# Nanobody designs against an Enterococcus MerR family transcriptional regulator

Target, the MerR family regulator: MRRRFDEYKKAAEMFDLSVDTLSYYERVGVIPPVHRHESGYRDYTTNDLNWIYLAKNLRNAGLSIESLIDFAQLAQLRETQNDAI

Starting nanobody, numbered sequentially along the chain: QVQLVESGGGSVQAGGSLRLSCAASGRTSGILVMAWFRQAPGKERENVAVILWSDGKTYYAESVKGRFTISRDNAKNTVYLQMNSLKPEDTAVYYCAAWRYDSSPPDGGTLYLYWGQGTQVTVSS

Modelled complex:
Amino acid sequence: MRRRFDEYKKAAEMFDLSVDTLSYYERVGVIPPVHRHESGYRDYTTNDLNWIYLAKNLRNAGLSIESLIDFAQLAQLRETQNDAI
Amino acid sequence: QVQLVESGGGSVQAGGSLRLSCAASGRTSGILVMAWFRQAPGKERENVAVILWSDGKTYYAESVKGRFTISRDNAKNTVYLQMNSLKPEDTAVYYCAAWRYDSSPPDGGTLYLYWGQGTQVTVSS
Repeated sequence: MRRRFDEYKKAAEMFDLSVDTLSYYERVGVIPPVHRHESGYRDYTTNDLNWIYLAKNLRNAGLSIESLIDFAQLAQLRETQNDAI
Repeated sequence: QVQLVESGGGSVQAGGSLRLSCAASGRTSGILVMAWFRQAPGKERENVAVILWSDGKTYYAESVKGRFTISRDNAKNTVYLQMNSLKPEDTAVYYCAAWRYDSSPPDGGTLYLYWGQGTQVTVSS
């Protein structure tokens, strides 16, 4: 069986982000934790890619990293609701 | 699912104005962000404007800041892009996008990304 290249680098290239930026986003909760293959490679789902793309676009549009972290945390904590306030 | 339908594209002379509309229908609860993107021939698709659904804050690409305004009408689930002082460089297909978060089981918190089919804007000198 042939080893696949790290999808981590492919995701970084796809979105024109550094691998360090993607690692940071995962660490601080901008994107959800990425599942790992048994071989240790990251297994990016469509959900993960949609979060990365959202994060990239919000940053490019001018959201501070601090605001992006807050935005992602609030979005991921919202299960049932719309916070009225 | 969410369906996005753009309208309002067309041809205009440089210095003119156009207003694009994007109507969202279907499962619109959980929309976090709506945005306008554009893609000119031979170029990569780029974000033009963003509106956050929770508080209505707006953000713009530097190339359109001061000329374009994104807004929304919550009663109609519609976002708009008012484009003033149009330049030939603004010629592109304009796309509406929406990110919708669904926390319902069994998906356990899934972010979906939806695109409209696009509307052509052509700005001639």

Every structure and every effect on binding described here was computed, not measured.

## V33I

V33I, in CDR1, was predicted to impair binding. Valine lay against target L54 and F71; isoleucine kept both and reached target L58, as did binder V50. The added contact did not help, perhaps because the larger branched side chain fitted this hydrophobic patch less comfortably. The starting design remained the parent.

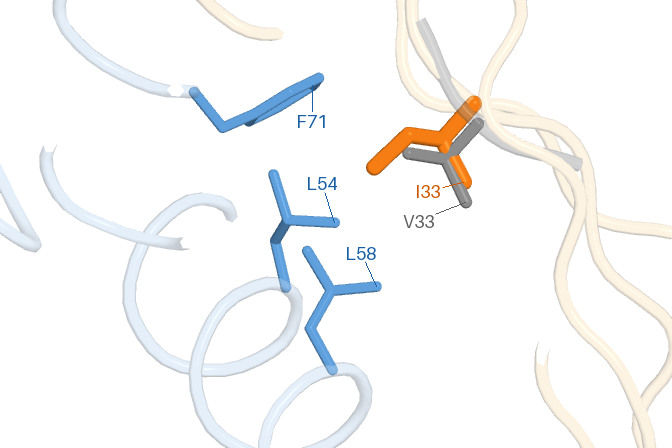
V33I, with the old side chain gray, the new one orange, and target L54, L58 and F71 blue. Each close-up shows one of several predicted models, with close polar atoms joined by dashes; the text goes by what most predictions agree on, which may be fewer bonds.

## V33A and Y59F

Predicted binding fell with V33A and the CDR2 substitution Y59F. Alanine lost target F71 and only grazed L54, although binder V50 and L52 made new hydrophobic contacts. Phenylalanine kept target A61 and L63 but lost G62. Alanine may have underfilled the space, though either substitution could have been responsible. Neither was kept.

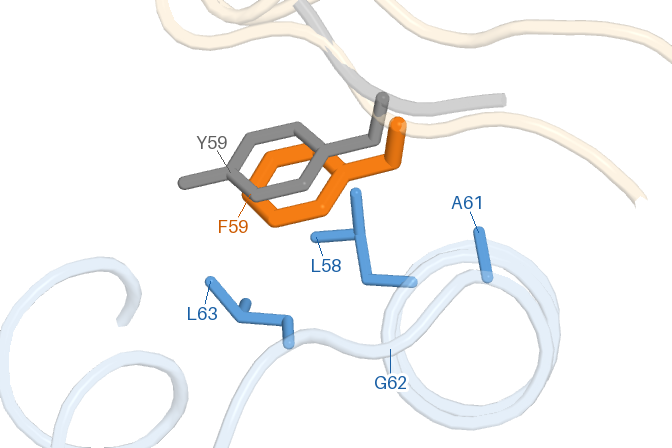
Y59F beside target L58, A61, G62 and L63.

## W99F and L111V

Two CDR3 substitutions, W99F and L111V, were predicted to impair binding severely. Phenylalanine still met target Y53 and L54 but, lacking the indole NH, lost the hydrogen bond to the target N50 backbone. Valine preserved the backbone hydrogen bonds to target N47 and N50 but fell short of L54. Shrinking both residues probably loosened the grip on this helix, and the parent stood.

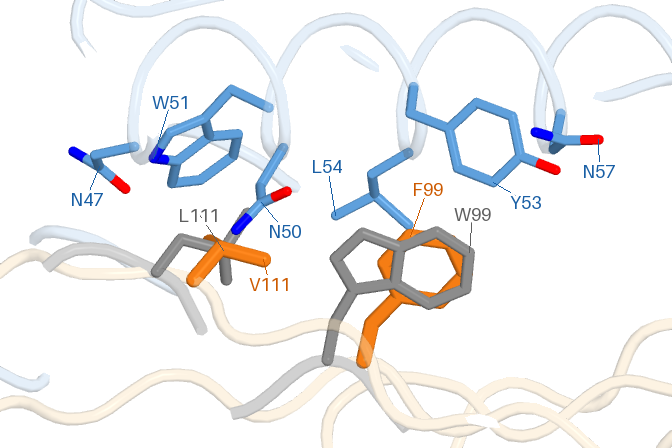
L111V and W99F with target N47, N50, W51, Y53, L54 and N57.

## V50W and L111T

Combining V50W in CDR2 with L111T also caused a large predicted loss, and the design was dropped. No reliable bound arrangement emerged. In the parent, V50 only brushed target L58 and A61, while L111 nestled against target N50, W51 and L54. Tryptophan may have been too bulky, or threonine too short and polar.

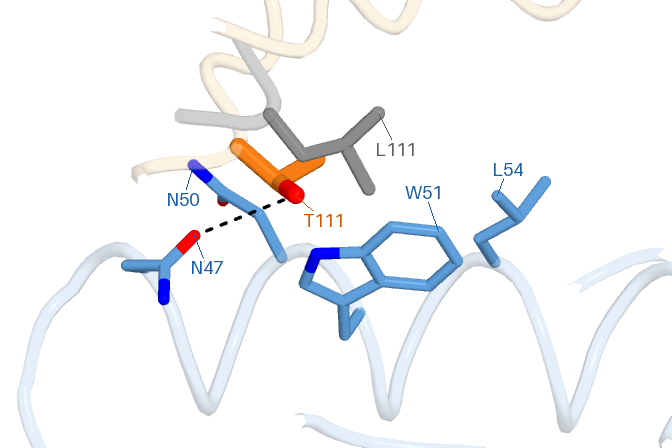
L111T with target N47, N50, W51 and L54.

## Y101W and L111P

Y101W with L111P, both in CDR3, left predicted binding essentially unchanged. Tryptophan kept target W51 and A75, exchanging Q76 and its backbone hydrogen bond for contact with E79. Proline, which has no backbone NH, held the leucine's packing partners but lost the hydrogen bonds to target N47 and N50. Binder W99 lost its hydrogen bond too, while T110 gained one to the target N47 backbone. Gains and losses may have balanced, and the parent was retained.

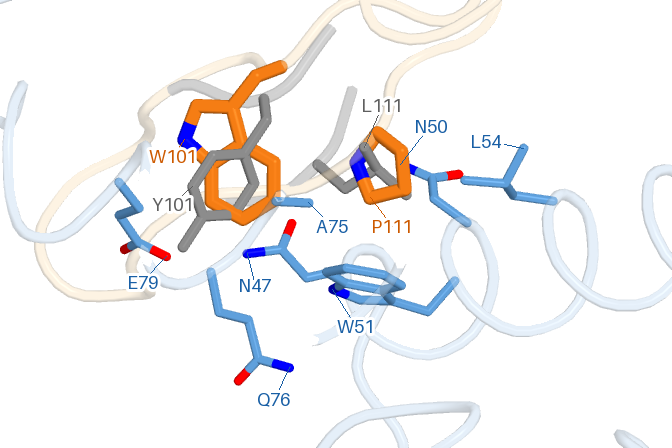
Y101W and L111P with target N47, N50, W51, L54, A75, Q76 and E79.

## L52Y and L113D

L52Y in CDR2 and L113D in CDR3 were predicted to impair binding sharply. The complex could not be modelled with confidence. L52 had only skimmed target L58 and F71, so tyrosine may have lacked room, while aspartate put a charge where leucine had covered the ring of target Y53. Both were discarded.

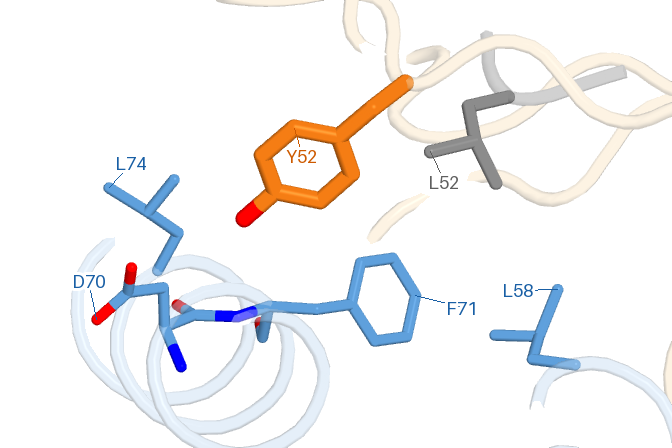
L52Y near target L58, D70, F71 and L74.

## Y59W and L111M

With Y59W and L111M, predicted binding weakened, so the parent stayed. Methionine reproduced leucine's packing and backbone hydrogen bonds. Tryptophan kept target A61 and L63 but lost G62, as phenylalanine had. This hinted that tyrosine best suited position 59, although it was never substituted alone.

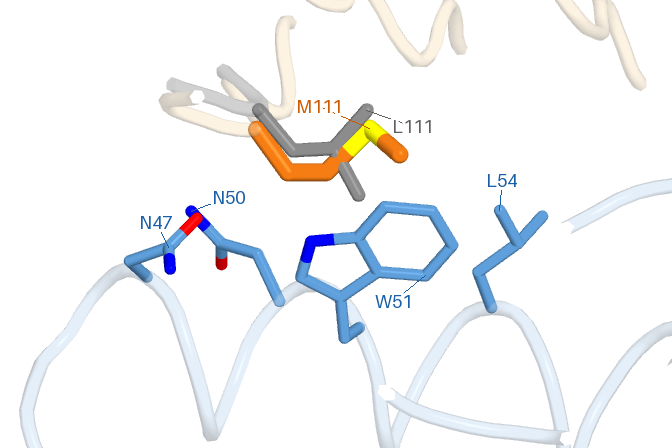
L111M against target N47, N50, W51 and L54.

## S54R and D55G

The CDR2 pair S54R and D55G made no appreciable difference to predicted binding. Neither original residue had a persistent contact with the target. Arginine just reached target L74, and glycine touched nothing consistently. The pair was not adopted.

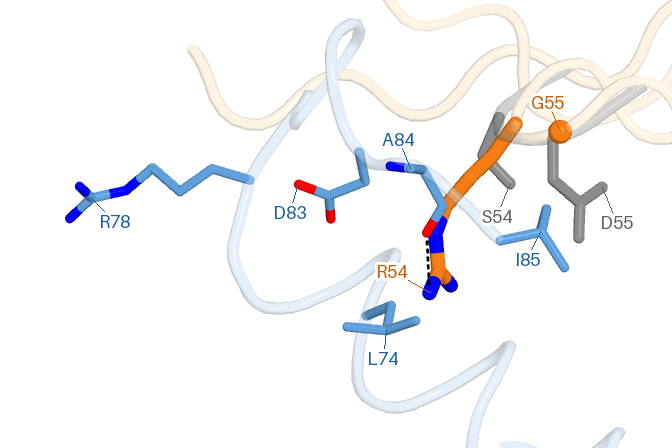
S54R and D55G near target L74, R78, D83, A84 and I85.

## S54R

On its own, S54R was predicted to improve binding, and this design became the parent. Arginine again only grazed target L74, too little to explain the gain. Comparison with the previous design suggested that D55G had cancelled the benefit, possibly by making the loop more flexible.

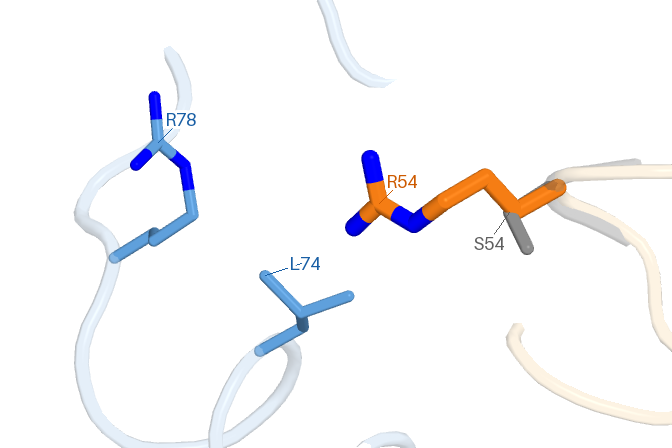
S54R with target L74 and R78.

## T28D and G109K

T28D in CDR1 and G109K in CDR3 were predicted to impair binding. Position 28 stayed clear of the target. Lysine lay against target N47, which glycine had hardly reached, and binder Y101 traded target A75 for E79. The contacts offered no clear cause, though losing glycine may have strained the loop. Neither substitution went forward.

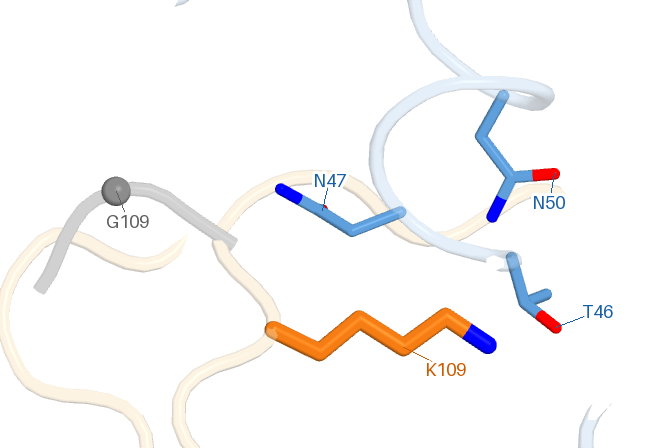
G109K, with the old binder overlaid on the new pose, beside target T46, N47 and N50.

## G30P and L111M

Predicted binding held level with G30P in CDR1 and L111M. Neither glycine nor proline engaged the target, and methionine again matched leucine's contacts. Binder L32 lost target A75 and Y59 lost G62, while Y101 gained E79. Methionine appeared to be tolerated, but the parent was unchanged.

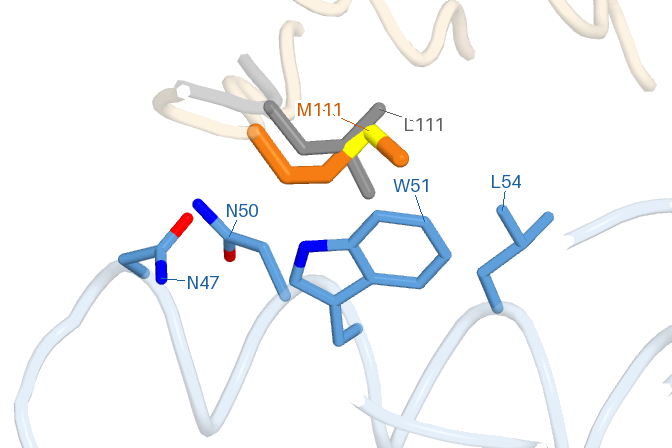
L111M with target N47, N50, W51 and L54.

## V33I on the S54R parent

In this background, V33I was again predicted to impair binding and was not kept. Isoleucine added target L58 to L54 and F71, as before, but neighboring binder L32 lost target A75. Two isolated tests now suggested that one extra carbon was more than this site comfortably held.

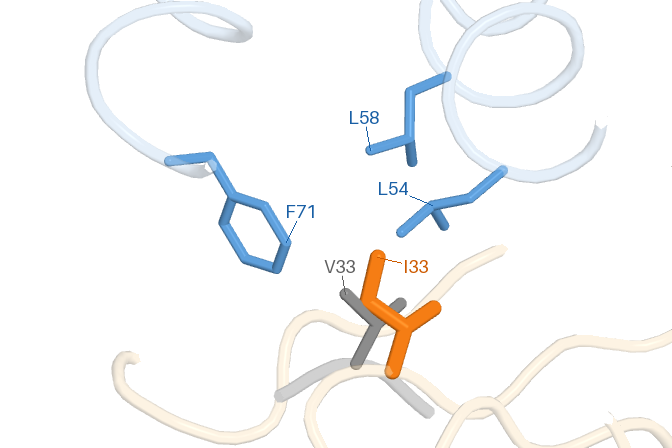
V33I against target L54, L58 and F71.

## S104G and L113N

A steep drop in predicted binding followed S104G and L113N, both in CDR3, and the design was set aside. It had no trustworthy pose. S104 had made no lasting target contact, whereas L113 had rested on target Y53. Like aspartate, asparagine probably made a poor partner for that ring, although glycine could also have unsettled the loop.

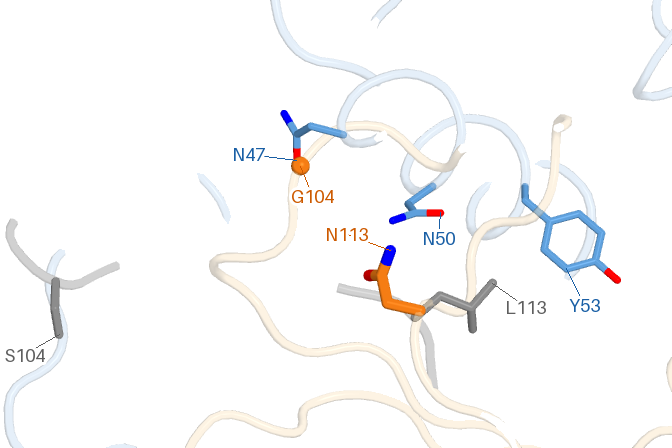
L113N and S104G, overlaid on the earlier design's pose, with target N47, N50 and Y53.

## I31L and T110S

I31L in CDR1 and T110S in CDR3 had little effect on predicted binding. Position 31 remained off the interface, and serine, like threonine, only brushed target N47. Binder Y101 lost target A75 without evident cost. These conservative changes were not carried forward.

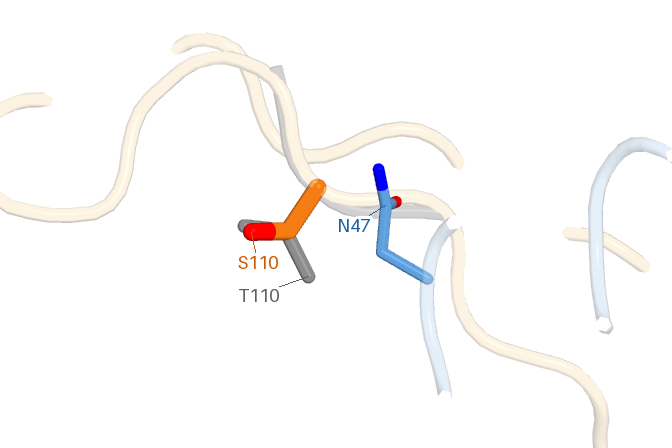
T110S beside target N47.

## L111M and L113F

Together, L111M and L113F were predicted to improve binding, and both entered the parent. Methionine preserved the existing contacts. Phenylalanine kept target Y53 and added N50, while binder W99 gained target N57. The broad ring plausibly covered more of the helix. Since methionine had brought no gain in earlier pairs, phenylalanine was the likelier contributor, but it was not tested alone.

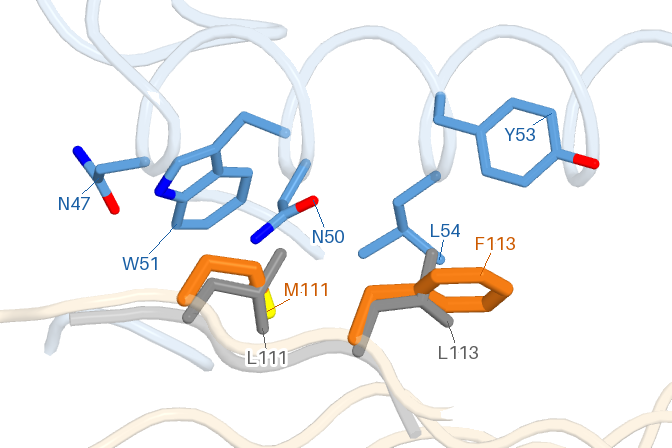
L111M and L113F with target N47, N50, W51, Y53 and L54.

## Y112I and F113M

The CDR3 substitutions Y112I and F113M left predicted binding about where it was. Position 112 scarcely met target N50 with either residue. Methionine kept target Y53 but lost N50, while the backbones of binder S103 and P105 gained hydrogen bonds to target R78, perhaps in compensation. The parent was retained.

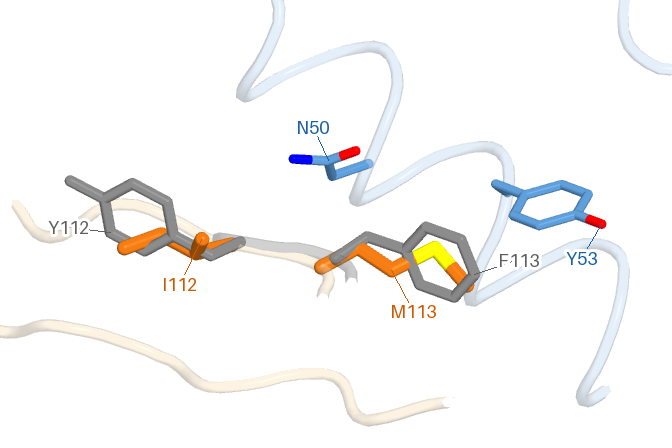
F113M and Y112I beside target N50 and Y53.

## Y112F and F113L

Y112F with F113L was predicted to impair binding. Position 112 stayed peripheral and leucine touched both target N50 and Y53, but binder W99 lost target N57. The decline was consistent with phenylalanine fitting position 113 better than leucine, although an effect of Y112F could not be excluded. Neither was kept.

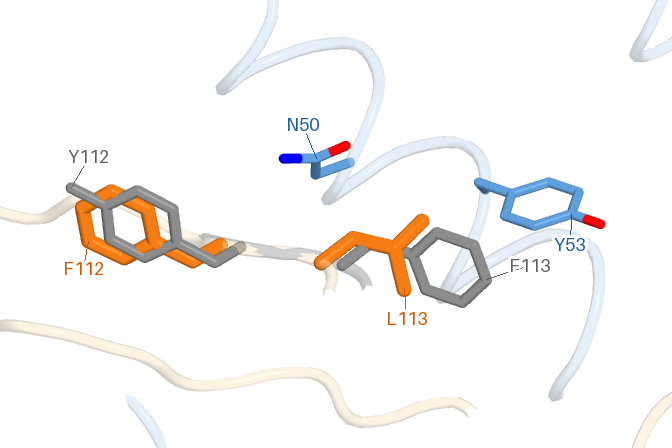
F113L and Y112F beside target N50 and Y53.

## D55V and Y112Q

Predicted binding improved with D55V and Y112Q, and both were kept. Aspartate had made no stable contact, but valine settled against target A84 and I85 and formed a backbone-to-backbone hydrogen bond with I85. Glutamine, like tyrosine, only skimmed target N50. The new contacts pointed to valine, whose branched hydrophobic side chain suits extended backbone pairing, though the two substitutions were not separated.

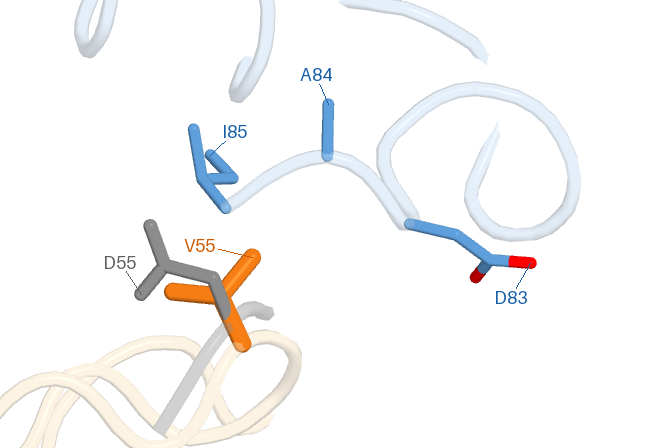
D55V with target D83, A84 and I85.

## The final design

The best design carried S54R, D55V, L111M, Y112Q and L113F: QVQLVESGGGSVQAGGSLRLSCAASGRTSGILVMAWFRQAPGKERENVAVILWRVGKTYYAESVKGRFTISRDNAKNTVYLQMNSLKPEDTAVYYCAAWRYDSSPPDGGTMQFYWGQGTQVTVSS

It was predicted to bind far better than the starting nanobody, with a confidently modelled interface. Binder R54 now formed a salt bridge with target D83 and hydrogen bonds to N82 and the E79 backbone. It also joined V55 in pairing with the backbone of target I85, so that CDR2 held the C-terminal tail of the target sequence.

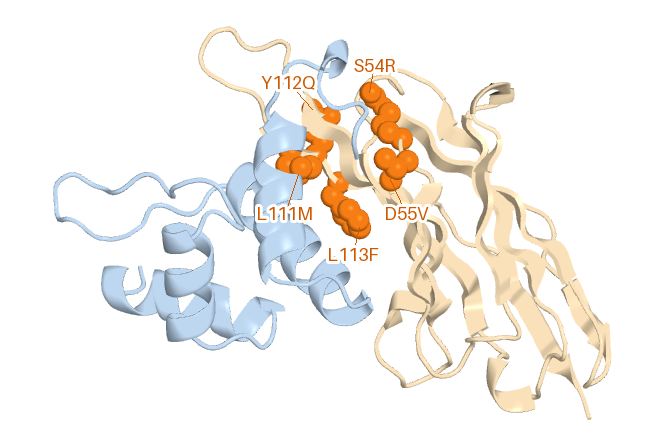
The final complex, with the target pale blue, the binder pale orange, and side chains that differ from the start as orange spheres.

## What this target wants from a binder

The predictions favored hydrophobic and aromatic cover for the target helix bearing N50, W51, Y53, L54 and N57. On the binder, this meant tryptophan at 99, methionine or leucine at 111 with backbone hydrogen bonds to target N47 and N50, and phenylalanine at 113, with methionine apparently tolerated there. Framework F37 and W115 completed the cover of target Y53.

Nearby, the predictions favored valine at binder 33 against target L54 and F71, beside L32. Tyrosine at 59 served target A61 and L63, and an aromatic residue at 101 spanned target W51 and A75. For the target's tail, they favored arginine at binder 54 facing D83 and valine at 55 against A84 and I85.

The clearest substitution to avoid was isoleucine at binder 33. Paired substitutions also argued, less directly, against alanine at 33, glycine at 55, lysine at 109, phenylalanine at 99, valine or threonine at 111, aspartate or asparagine at 113, and bulky aromatics at 50 or 52.